# Where a Nanobody Meets an RNA 2',3'-Cyclic Phosphodiesterase

The target is RNA 2',3'-cyclic phosphodiesterase from Bacillota, possibly one domain of it, and the binder is a nanobody.

Target sequence: MRLFVAVTFTESIKTAVYEVEERLRQYCNGGTFTNRENLHLTVVFIGETNRIEEVKQAMNGAVSKIAAEPFLITINGLGKFRRNEGDIYWMGIEKQEVLWKLQKALVKELKEAGFYDIDDREYKPHLTLGRRVRVKNDFHEKEFAKDIPSLKMEVGKISLMKSERVNGKLVYTEIYHTIIHC
Starting nanobody: QVQLQESGGGLVQAGGSLRLSCAASGGTSDIFYMAWFRQAPGKAREFAAGIGRGGEMKDYEDSVKGRFTISRDNAKNTMYLQMNSLKPEDTAVYYCAAIEDPYPPNVDDYDNYEYWGKGTQVTVSS

A model of the two together, with the target as the first chain:
Amino acid sequence: MRLFVAVTFTESIKTAVYEVEERLRQYCNGGTFTNRENLHLTVVFIGETNRIEEVKQAMNGAVSKIAAEPFLITINGLGKFRRNEGDIYWMGIEKQEVLWKLQKALVKELKEAGFYDIDDREYKPHLTLGRRVRVKNDFHEKEFAKDIPSLKMEVGKISLMKSERVNGKLVYTEIYHTIIHC
Amino acid sequence: QVQLQESGGGLVQAGGSLRLSCAASGGTSDIFYMAWFRQAPGKAREFAAGIGRGGEMKDYEDSVKGRFTISRDNAKNTMYLQMNSLKPEDTAVYYCAAIEDPYPPNVDDYDNYEYWGKGTQVTVSS
Repeated sequence: MRLFVAVTFTESIKTAVYEVEERLRQYCNGGTFTNRENLHLTVVFIGETNRIEEVKQAMNGAVSKIAAEPFLITINGLGKFRRNEGDIYWMGIEKQEVLWKLQKALVKELKEAGFYDIDDREYKPHLTLGRRVRVKNDFHEKEFAKDIPSLKMEVGKISLMKSERVNGKLVYTEIYHTIIHC
Repeated sequence: QVQLQESGGGLVQAGGSLRLSCAASGGTSDIFYMAWFRQAPGKAREFAAGIGRGGEMKDYEDSVKGRFTISRDNAKNTMYLQMNSLKPEDTAVYYCAAIEDPYPPNVDDYDNYEYWGKGTQVTVSS
């Protein structure tokens, strides 16, 4: 299974983010945009493995050590990574101490369990809207960003996601989650 | 910015072997995943093999499994593709590609690759 750990969004957050994505698309000549149902915030990418129970144990361990209660995240802004083949556009996540500590703890647990390819670089959470994006000449990024809402969401779990292609479409399925308890 | 340079392509008879190299430069510590894609004439660019930064995560397209071996030498910032038991169907331009973003939705989709080399020709004759 190809796996990653994510924060999944409520339907209202997905709708609000997808409206930003749809508005961005109107200014684009090209790009691959994230399907509404696939909108998420990645915590850790794991990749192909059959060691599912070890991943679950790492998730449980990280949550129990770091996240004593549900916490709020704030999604806002528009950012991009410039690339030769077209840019990557994303919405940002404001600094949130618990989220960063949880990601760091999960990386540590996974590496101790023998997942040596886990990225241990500085966590830079972002919500990807589109890749290989090419904008039209009438796109004014600062003017576009003025109408992007600041969205708040409670994080009460982290989810283990399976990534697969079903009939040519990329589908993410939650196969496990760890609840963040008071 | 990351730059990728392929080498090792050429002409080989069916059943033969080649080793491709991809040298990475410019911000190589930012590379999360490296891969080989190939494009046969008149066909789409397709994923062939990929490798994670630690060298343990390896992915292969079904058509090359057991014949191709991907590896990397982090001291040299170089990825290798050992291609054995080559077939005429393996004739293509082979492209090195890299992902810096550690959060790809998958590794077999060329849309997720942020940096590309110029390609190296592999020709397998009957």

Residues are numbered sequentially along each chain, not by an antibody scheme. All structures and rankings here are computed, inferred from how a model predicts the two chains to meet; none is measured.

## The site

The target offers three kinds of surface. Its strands carry a greasy patch that includes Phe4, Phe45, Phe81, Ile88 and Tyr172. Around this lie positive residues, among them Arg2, Arg83, Arg131, Arg132 and Arg165. A loop adds Tyr116 and the negative Asp117 and Asp119.

The starting nanobody answers with all three CDRs. In CDR1, Phe32 packs on target Phe45. In CDR2, the backbones of Gly54 and Gly55 hydrogen-bond to target Asp117, while Asp59 pairs with target Arg2. The long CDR3 lays Pro104 and Val107 on Phe45 and sets Asp108 against Arg2 and Arg165.

Each round mutates the running best, which changes only when a variant ranks above it.

## Round 1: Glu56Tyr

Problem: Residue 56 of the starting design sits in CDR2. What happens when its negative side chain becomes an aromatic one?

Solution: The variant ranks higher and becomes the running best. Glu56 packs on target Tyr116, and its backbone hydrogen-bonds to Asp117. Tyr56 keeps both contacts and also packs on Asp117. Arg53 loses its salt bridge with target Asp119, yet the ranking still rises. An aromatic ring probably suits Tyr116 better than a charged chain does.

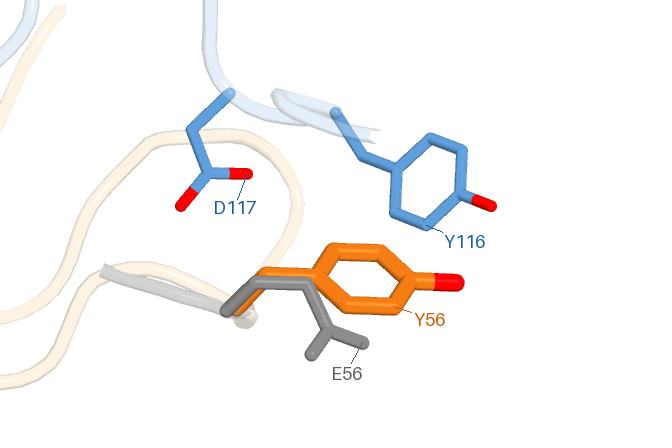
Close-up of Glu56Tyr, with the old side chain in gray, the new one in orange and target residues Tyr116 and Asp117 in blue. Here and below, any dashes link polar atoms that lie close in one sampled model; the text counts only contacts that most of the models share.

## Round 2: Asp30Glu and Tyr113Asp

Problem: Asp30Glu lengthens an acidic side chain in CDR1, and Tyr113Asp swaps a ring for a charge late in CDR3. How does the pair fare?

Solution: Predicted binding is greatly reduced, and the running best stays. Before the change, the backbone of Asp30 hydrogen-bonds to target Arg121, while Tyr113 has only a marginal contact with Arg132. The model finds no reliable placement for the double mutant, so there are no new contacts to explain the drop, and neither mutation can be singled out.

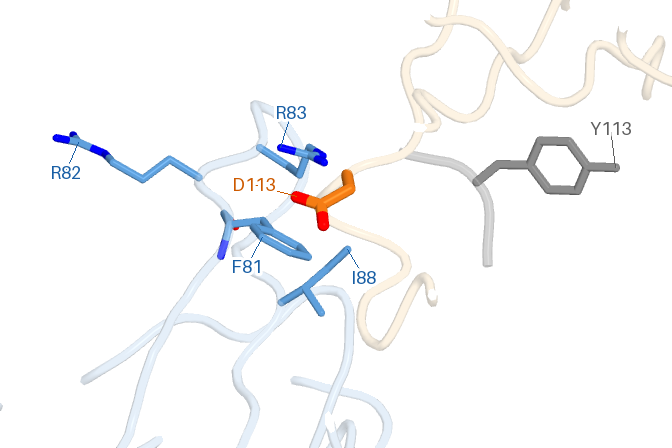
Close-up of Tyr113Asp, laid onto the earlier design's pose, with target residues Phe81, Arg82, Arg83 and Ile88.

## Round 3: Phe32Ala and Tyr56Leu

Problem: Phe32Ala trims a CDR1 ring to a methyl group, and Tyr56Leu replaces the CDR2 ring with an aliphatic chain. Can the interface spare both rings?

Solution: The double mutant ranks far lower and is set aside. Phe32 packs on target Phe45 and Asp119; Ala32 makes only slight contact with Asp119 and Arg121. Leu56 still packs on Tyr116 and Asp117 but loses the backbone hydrogen bond to Asp117. Alanine is probably too small to cover Phe45, though this pair cannot divide the blame.

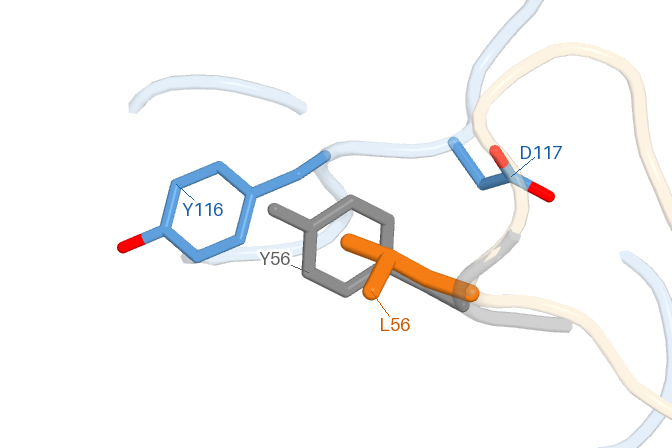
Close-up of Tyr56Leu, with target residues Tyr116 and Asp117.

## Round 4: Pro105Thr and Asn112Val

Problem: Both mutations fall in CDR3. Pro105Thr introduces a hydroxyl, and Asn112Val exchanges a polar side chain for a greasy one. What do they do together?

Solution: This pair is predicted to bind better, and both mutations join the running best. Pro105 packs on target Phe4 and Phe45. Thr105 packs on Phe4 and Tyr172, hydrogen-bonds to Tyr172, and uses its backbone to bond Ser163. Val112 packs on Arg131, where Asn112 had made a backbone hydrogen bond. Threonine's hydroxyl may help, since proline's side chain cannot hydrogen-bond, but the two shares are not separated.

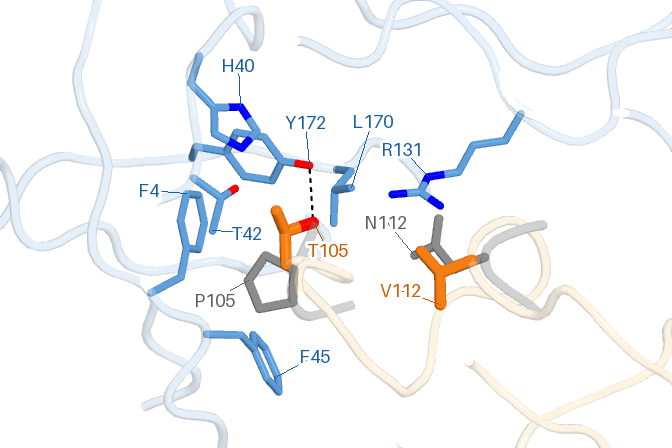
Close-up of Pro105Thr and Asn112Val, with target residues Phe4, His40, Thr42, Phe45, Arg131, Leu170 and Tyr172.

## Round 5: Tyr56Leu and Tyr103Asn

Problem: Tyr56Leu returns in the new background, now beside Tyr103Asn, which puts a small polar side chain in CDR3. What follows?

Solution: Predicted binding is much worse, so the running best is unchanged. Tyr103 packs on target Thr42, Tyr123 and His126, and its side chain hydrogen-bonds to the backbone of Lys124; Asn103 keeps only Thr42. Leu56 holds Tyr116 and the backbone bond to Asp117 but no longer packs on Asp117. The loss of two aromatic rings plausibly accounts for the fall.

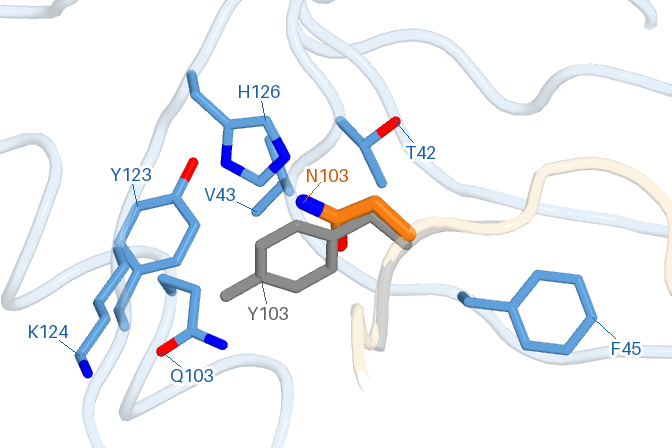
Close-up of Tyr103Asn, with target residues Thr42, Val43, Phe45, Gln103, Tyr123, Lys124 and His126.

## Round 6: Tyr103Asn

Problem: With Tyr56 in place, what does Tyr103Asn do alone?

Solution: It ranks lower, though not by the large margin of round 5, and is not kept. The same contacts vanish: packing on target Tyr123 and His126, and the hydrogen bond to the backbone of Lys124. The salt bridge between Asp30 and target Arg121 goes too. Asparagine is probably too small to replace tyrosine's reach across this patch.

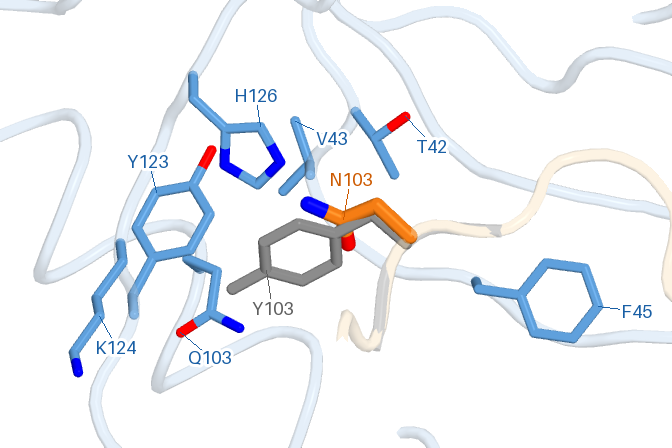
Close-up of Tyr103Asn as a single mutation, with target residues Thr42, Val43, Phe45, Gln103, Tyr123, Lys124 and His126.

## Round 7: Asp59Phe and Thr105Pro

Problem: Asp59Phe trades a CDR2 charge for a ring, while Thr105Pro restores the starting residue in CDR3. Does the combination hold up?

Solution: It does not: the variant ranks far lower, and the running best stands. Asp59 forms a salt bridge with target Arg2; Phe59 merely packs on Arg2 and Glu48. Pro105 retains Phe4, Tyr172 and the backbone bond to Ser163, and touches His40, but loses the hydrogen bond to Tyr172. Neutral phenylalanine cannot pair with arginine's charge, a likely part of the cost, though the two effects remain mixed.

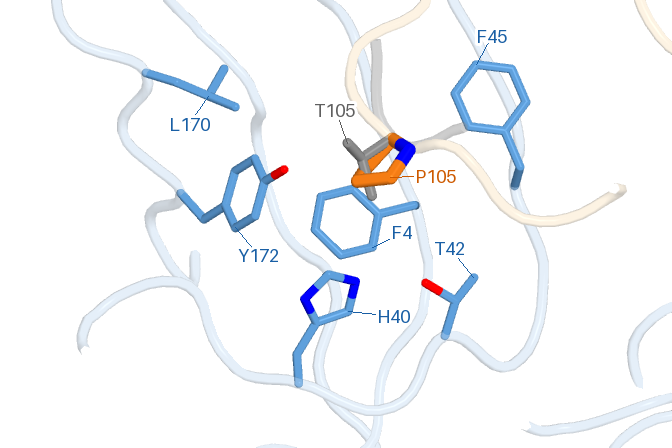
Close-up of Thr105Pro, with target residues Phe4, His40, Thr42, Phe45, Leu170 and Tyr172.

## Round 8: Glu114Asp

Problem: Near the end of CDR3, Glu114Asp preserves the charge and shortens the side chain. Is the charge enough?

Solution: Apparently not, since predicted binding is strongly reduced and the mutation is dropped. Asp114 still packs on target Arg83 and keeps its salt bridge there, but loses Ile88. Elsewhere, Glu100 gives up its salt bridge with Arg83, and Asp101 gives up His126 and Arg131. The shorter chain may simply not reach as far, although so large a drop is not fully explained by these contacts.

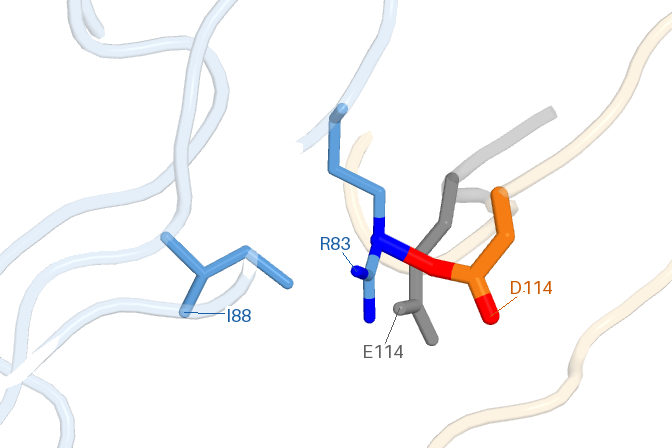
Close-up of Glu114Asp, with target residues Arg83 and Ile88.

## Round 9: Tyr56Leu

Problem: What is the effect of Tyr56Leu by itself?

Solution: On its own, the mutation is predicted to bind worse, and Tyr56 stays. Leu56 still packs on target Tyr116 and keeps the backbone bond to Asp117, but its packing on Asp117 is gone, as is the backbone bond from Glu100 to Arg121. Leucine is greasy but not aromatic, which suggests that the ring itself matters beside Tyr116.

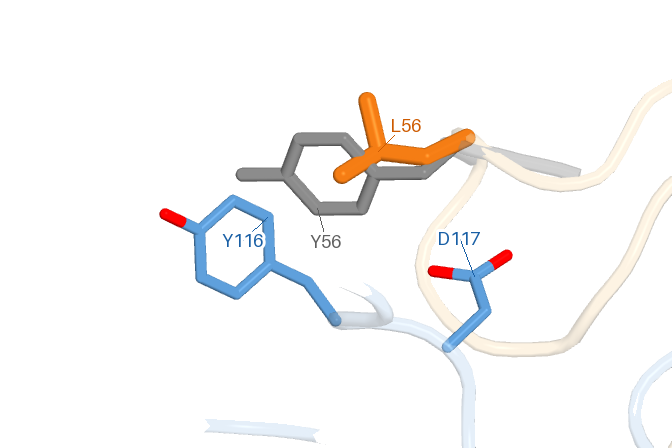
Close-up of Tyr56Leu as a single mutation, with target residues Tyr116 and Asp117.

## Round 10: Asp30Gly and Tyr103Asn

Problem: Asp30Gly removes a CDR1 side chain altogether, alongside Tyr103Asn. Does the extra mutation change the picture?

Solution: The pair ranks far lower, a bigger fall than Tyr103Asn gives alone, and it is rejected. Gly30 keeps the backbone bond to target Arg121 but cannot form Asp30's salt bridge. Asn103 again retains only Thr42. Losing the charge looks like a natural reason, but that salt bridge also disappears in round 6, so the extra drop is not really explained.

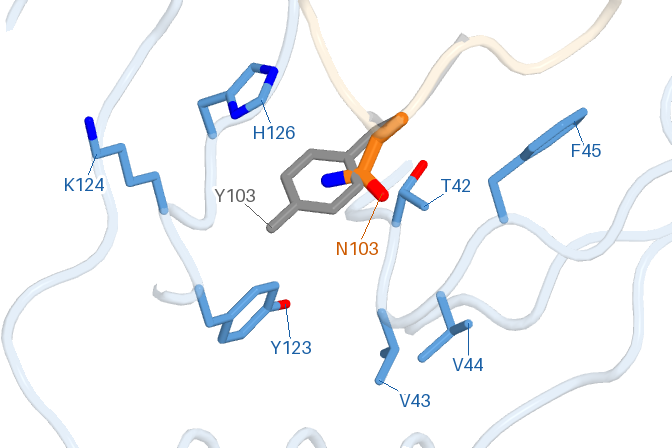
Close-up of Tyr103Asn, with target residues Thr42, Val43, Val44, Phe45, Tyr123, Lys124 and His126.

## Round 11: Asp101Tyr and Pro104Phe

Problem: Two CDR3 positions gain rings at once, Asp101Tyr at the cost of a charge and Pro104Phe at the cost of a proline. Is that a good exchange?

Solution: Predicted binding is improved, and the running best now carries both. Asp101 hydrogen-bonds to target His126 and pairs with Arg131; Tyr101 instead packs on Arg121 and Lys124 and hydrogen-bonds to Lys124. Phe104 packs on Phe45, as Pro104 did. Salt bridges from Asp30 to Arg121 and from Glu100 to Arg83 disappear. The larger aromatic surfaces may outweigh those charges, but the mutations are not tested apart.

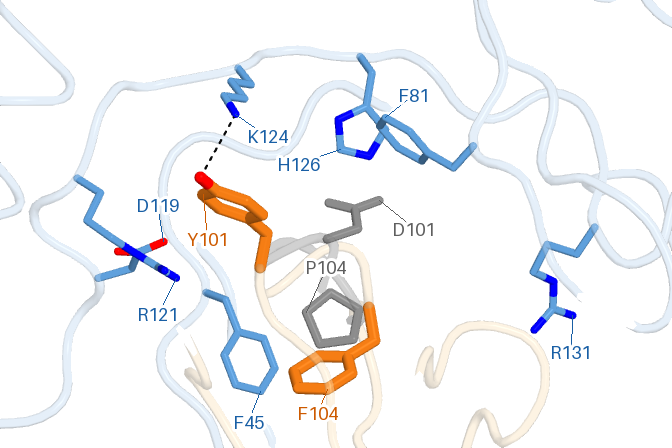
Close-up of Asp101Tyr and Pro104Phe, with target residues Phe45, Phe81, Asp119, Arg121, Lys124, His126 and Arg131.

## Round 12: Tyr56Leu and Asn106Asp

Problem: Asn106Asp adds a negative charge in CDR3, facing a target rich in arginine, while Tyr56Leu comes along again. Which way does the balance tip?

Solution: The variant ranks lower, and the running best holds. Asn106 hydrogen-bonds to target Arg2 and Ser163 and packs on Leu170. Asp106 keeps Leu170 and gains salt bridges with Arg131 and Arg165. Leu56 again loses its packing on Asp117, and Phe104 loses Phe45. The new charge pairs evidently do not make up for the losses, and Leu56 alone already lowers the ranking in round 9, so Asp106's own effect stays unclear.

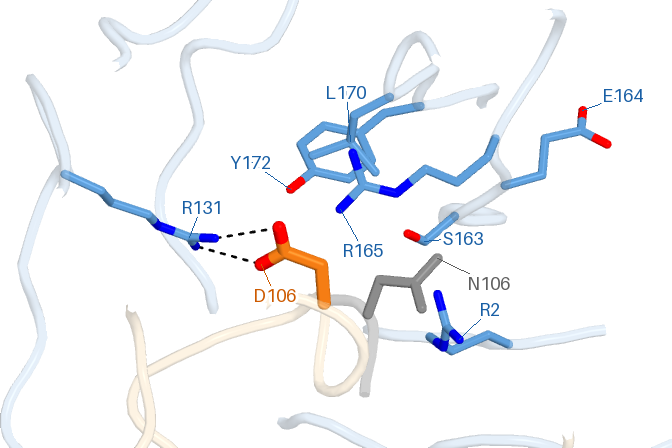
Close-up of Asn106Asp, with target residues Arg2, Arg131, Ser163, Glu164, Arg165, Leu170 and Tyr172.

## Round 13: Gly52Ala and Val107Asp

Problem: Gly52Ala adds a methyl group in CDR2, and Val107Asp puts a charge in the middle of CDR3. Can the site take them?

Solution: Predicted binding is far worse, and neither is kept. Ala52 packs on target Asp117, which Gly52 only grazes. Val107 packs on Arg2 and Phe45; Asp107 gains a salt bridge with Arg2 and still lies against Phe45. A charge beside that greasy ring is a likely penalty, but Ala52 may contribute.

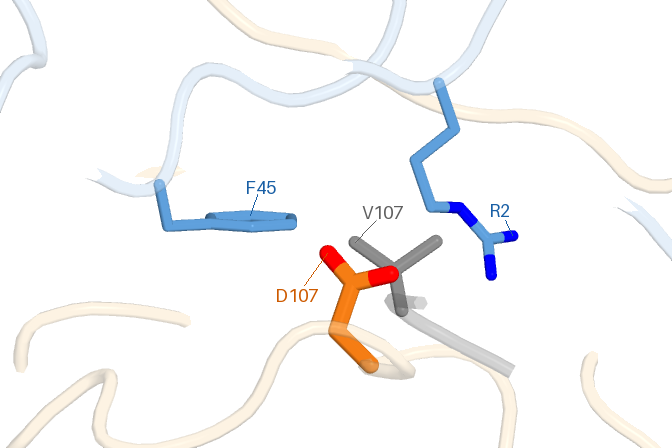
Close-up of Val107Asp, with target residues Arg2 and Phe45.

## Round 14: Gly52Leu and Tyr101Leu

Problem: Gly52Leu places a bulky side chain in CDR2, and Tyr101Leu removes a ring from CDR3. What becomes of the interface?

Solution: It ranks far lower, leaving the running best in place. Leu52 packs on target Asp117, while Met57 loses its packing on both Phe45 and Asp117. Leu101 leaves Arg121 and Lys124 for Phe81. Arg53 gains salt bridges with Asp119 and Asp120, without rescuing the design. Leucine's side chain cannot hydrogen-bond to Lys124 as tyrosine does, which may be one cause among several.

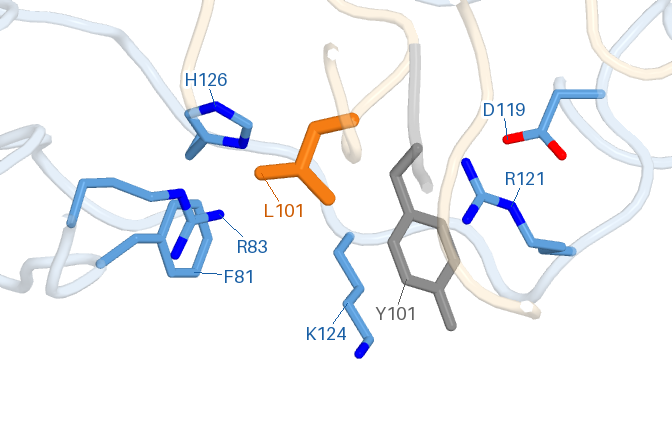
Close-up of Tyr101Leu, with target residues Phe81, Arg83, Asp119, Arg121, Lys124 and His126.

## Round 15: Thr105Glu and Asp108Glu

Problem: Thr105Glu adds a charge in CDR3, and Asp108Glu lengthens an existing one. Does more acid help near these arginines?

Solution: Predicted binding is sharply reduced, and the running best is unchanged. Glu105 still packs on target Phe4, His40 and Tyr172, but swaps its hydrogen bond to Tyr172 for ones to His40 and Thr42. Glu108 keeps the salt bridge with Arg2 and loses Arg165. A charge set against Phe4 and Tyr172 is probably unfavorable, though the two mutations cannot be told apart.

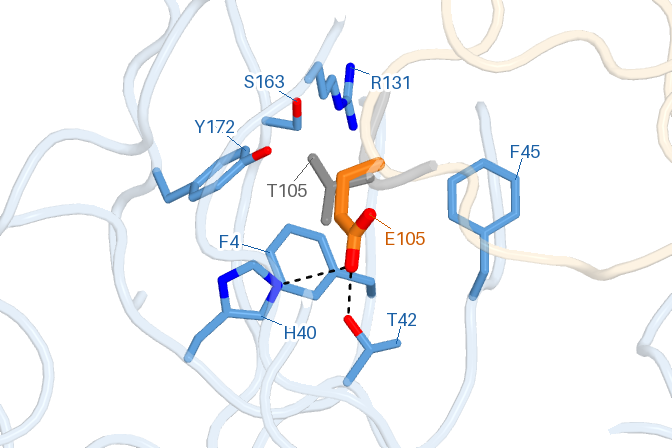
Close-up of Thr105Glu, with target residues Phe4, His40, Thr42, Phe45, Arg131, Ser163 and Tyr172.

## The overall best

The best design is the one from round 11. It carries Glu56Tyr, Asp101Tyr, Pro104Phe, Pro105Thr and Asn112Val, and it ranks far higher than the start.

Final nanobody: QVQLQESGGGLVQAGGSLRLSCAASGGTSDIFYMAWFRQAPGKAREFAAGIGRGGYMKDYEDSVKGRFTISRDNAKNTMYLQMNSLKPEDTAVYYCAAIEYPYFTNVDDYDVYEYWGKGTQVTVSS

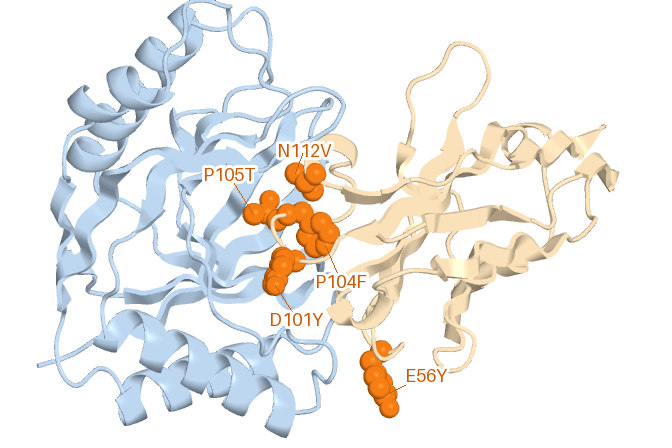
The whole final complex, with the target in pale blue, the binder in pale orange and the side chains that differ from the start as orange spheres.

## What this target wants from a binder

The predictions favor aromatic side chains at two nanobody positions above all. Position 56 wants a ring beside target Tyr116: tyrosine ranks above both glutamate and leucine in single-mutation rounds. Position 103 wants tyrosine, which spans Thr42, Tyr123 and His126; asparagine alone ranks lower. Rings at 101 and 104 also look favorable, but they arrive together. Phe32 probably helps cover Phe45, though its loss is tested only alongside another mutation.

Acidic side chains matter where they meet arginine, and their length counts. Glu114 is the clearest case, because shortening it alone is costly. Asp59 facing Arg2, and Asp108 facing Arg2 and Arg165, look worth keeping, on evidence from paired mutations only.

Position 105 appears to favor threonine over proline or glutamate, and valine is acceptable at 112, again without isolated tests. Val107 is best left greasy against Phe45, and Gly52 left small.

What to avoid, then, is trimming the rings, placing new charges against the greasy patch, or assuming that an added salt bridge repays lost packing. Whether any of these designs truly binds remains unknown.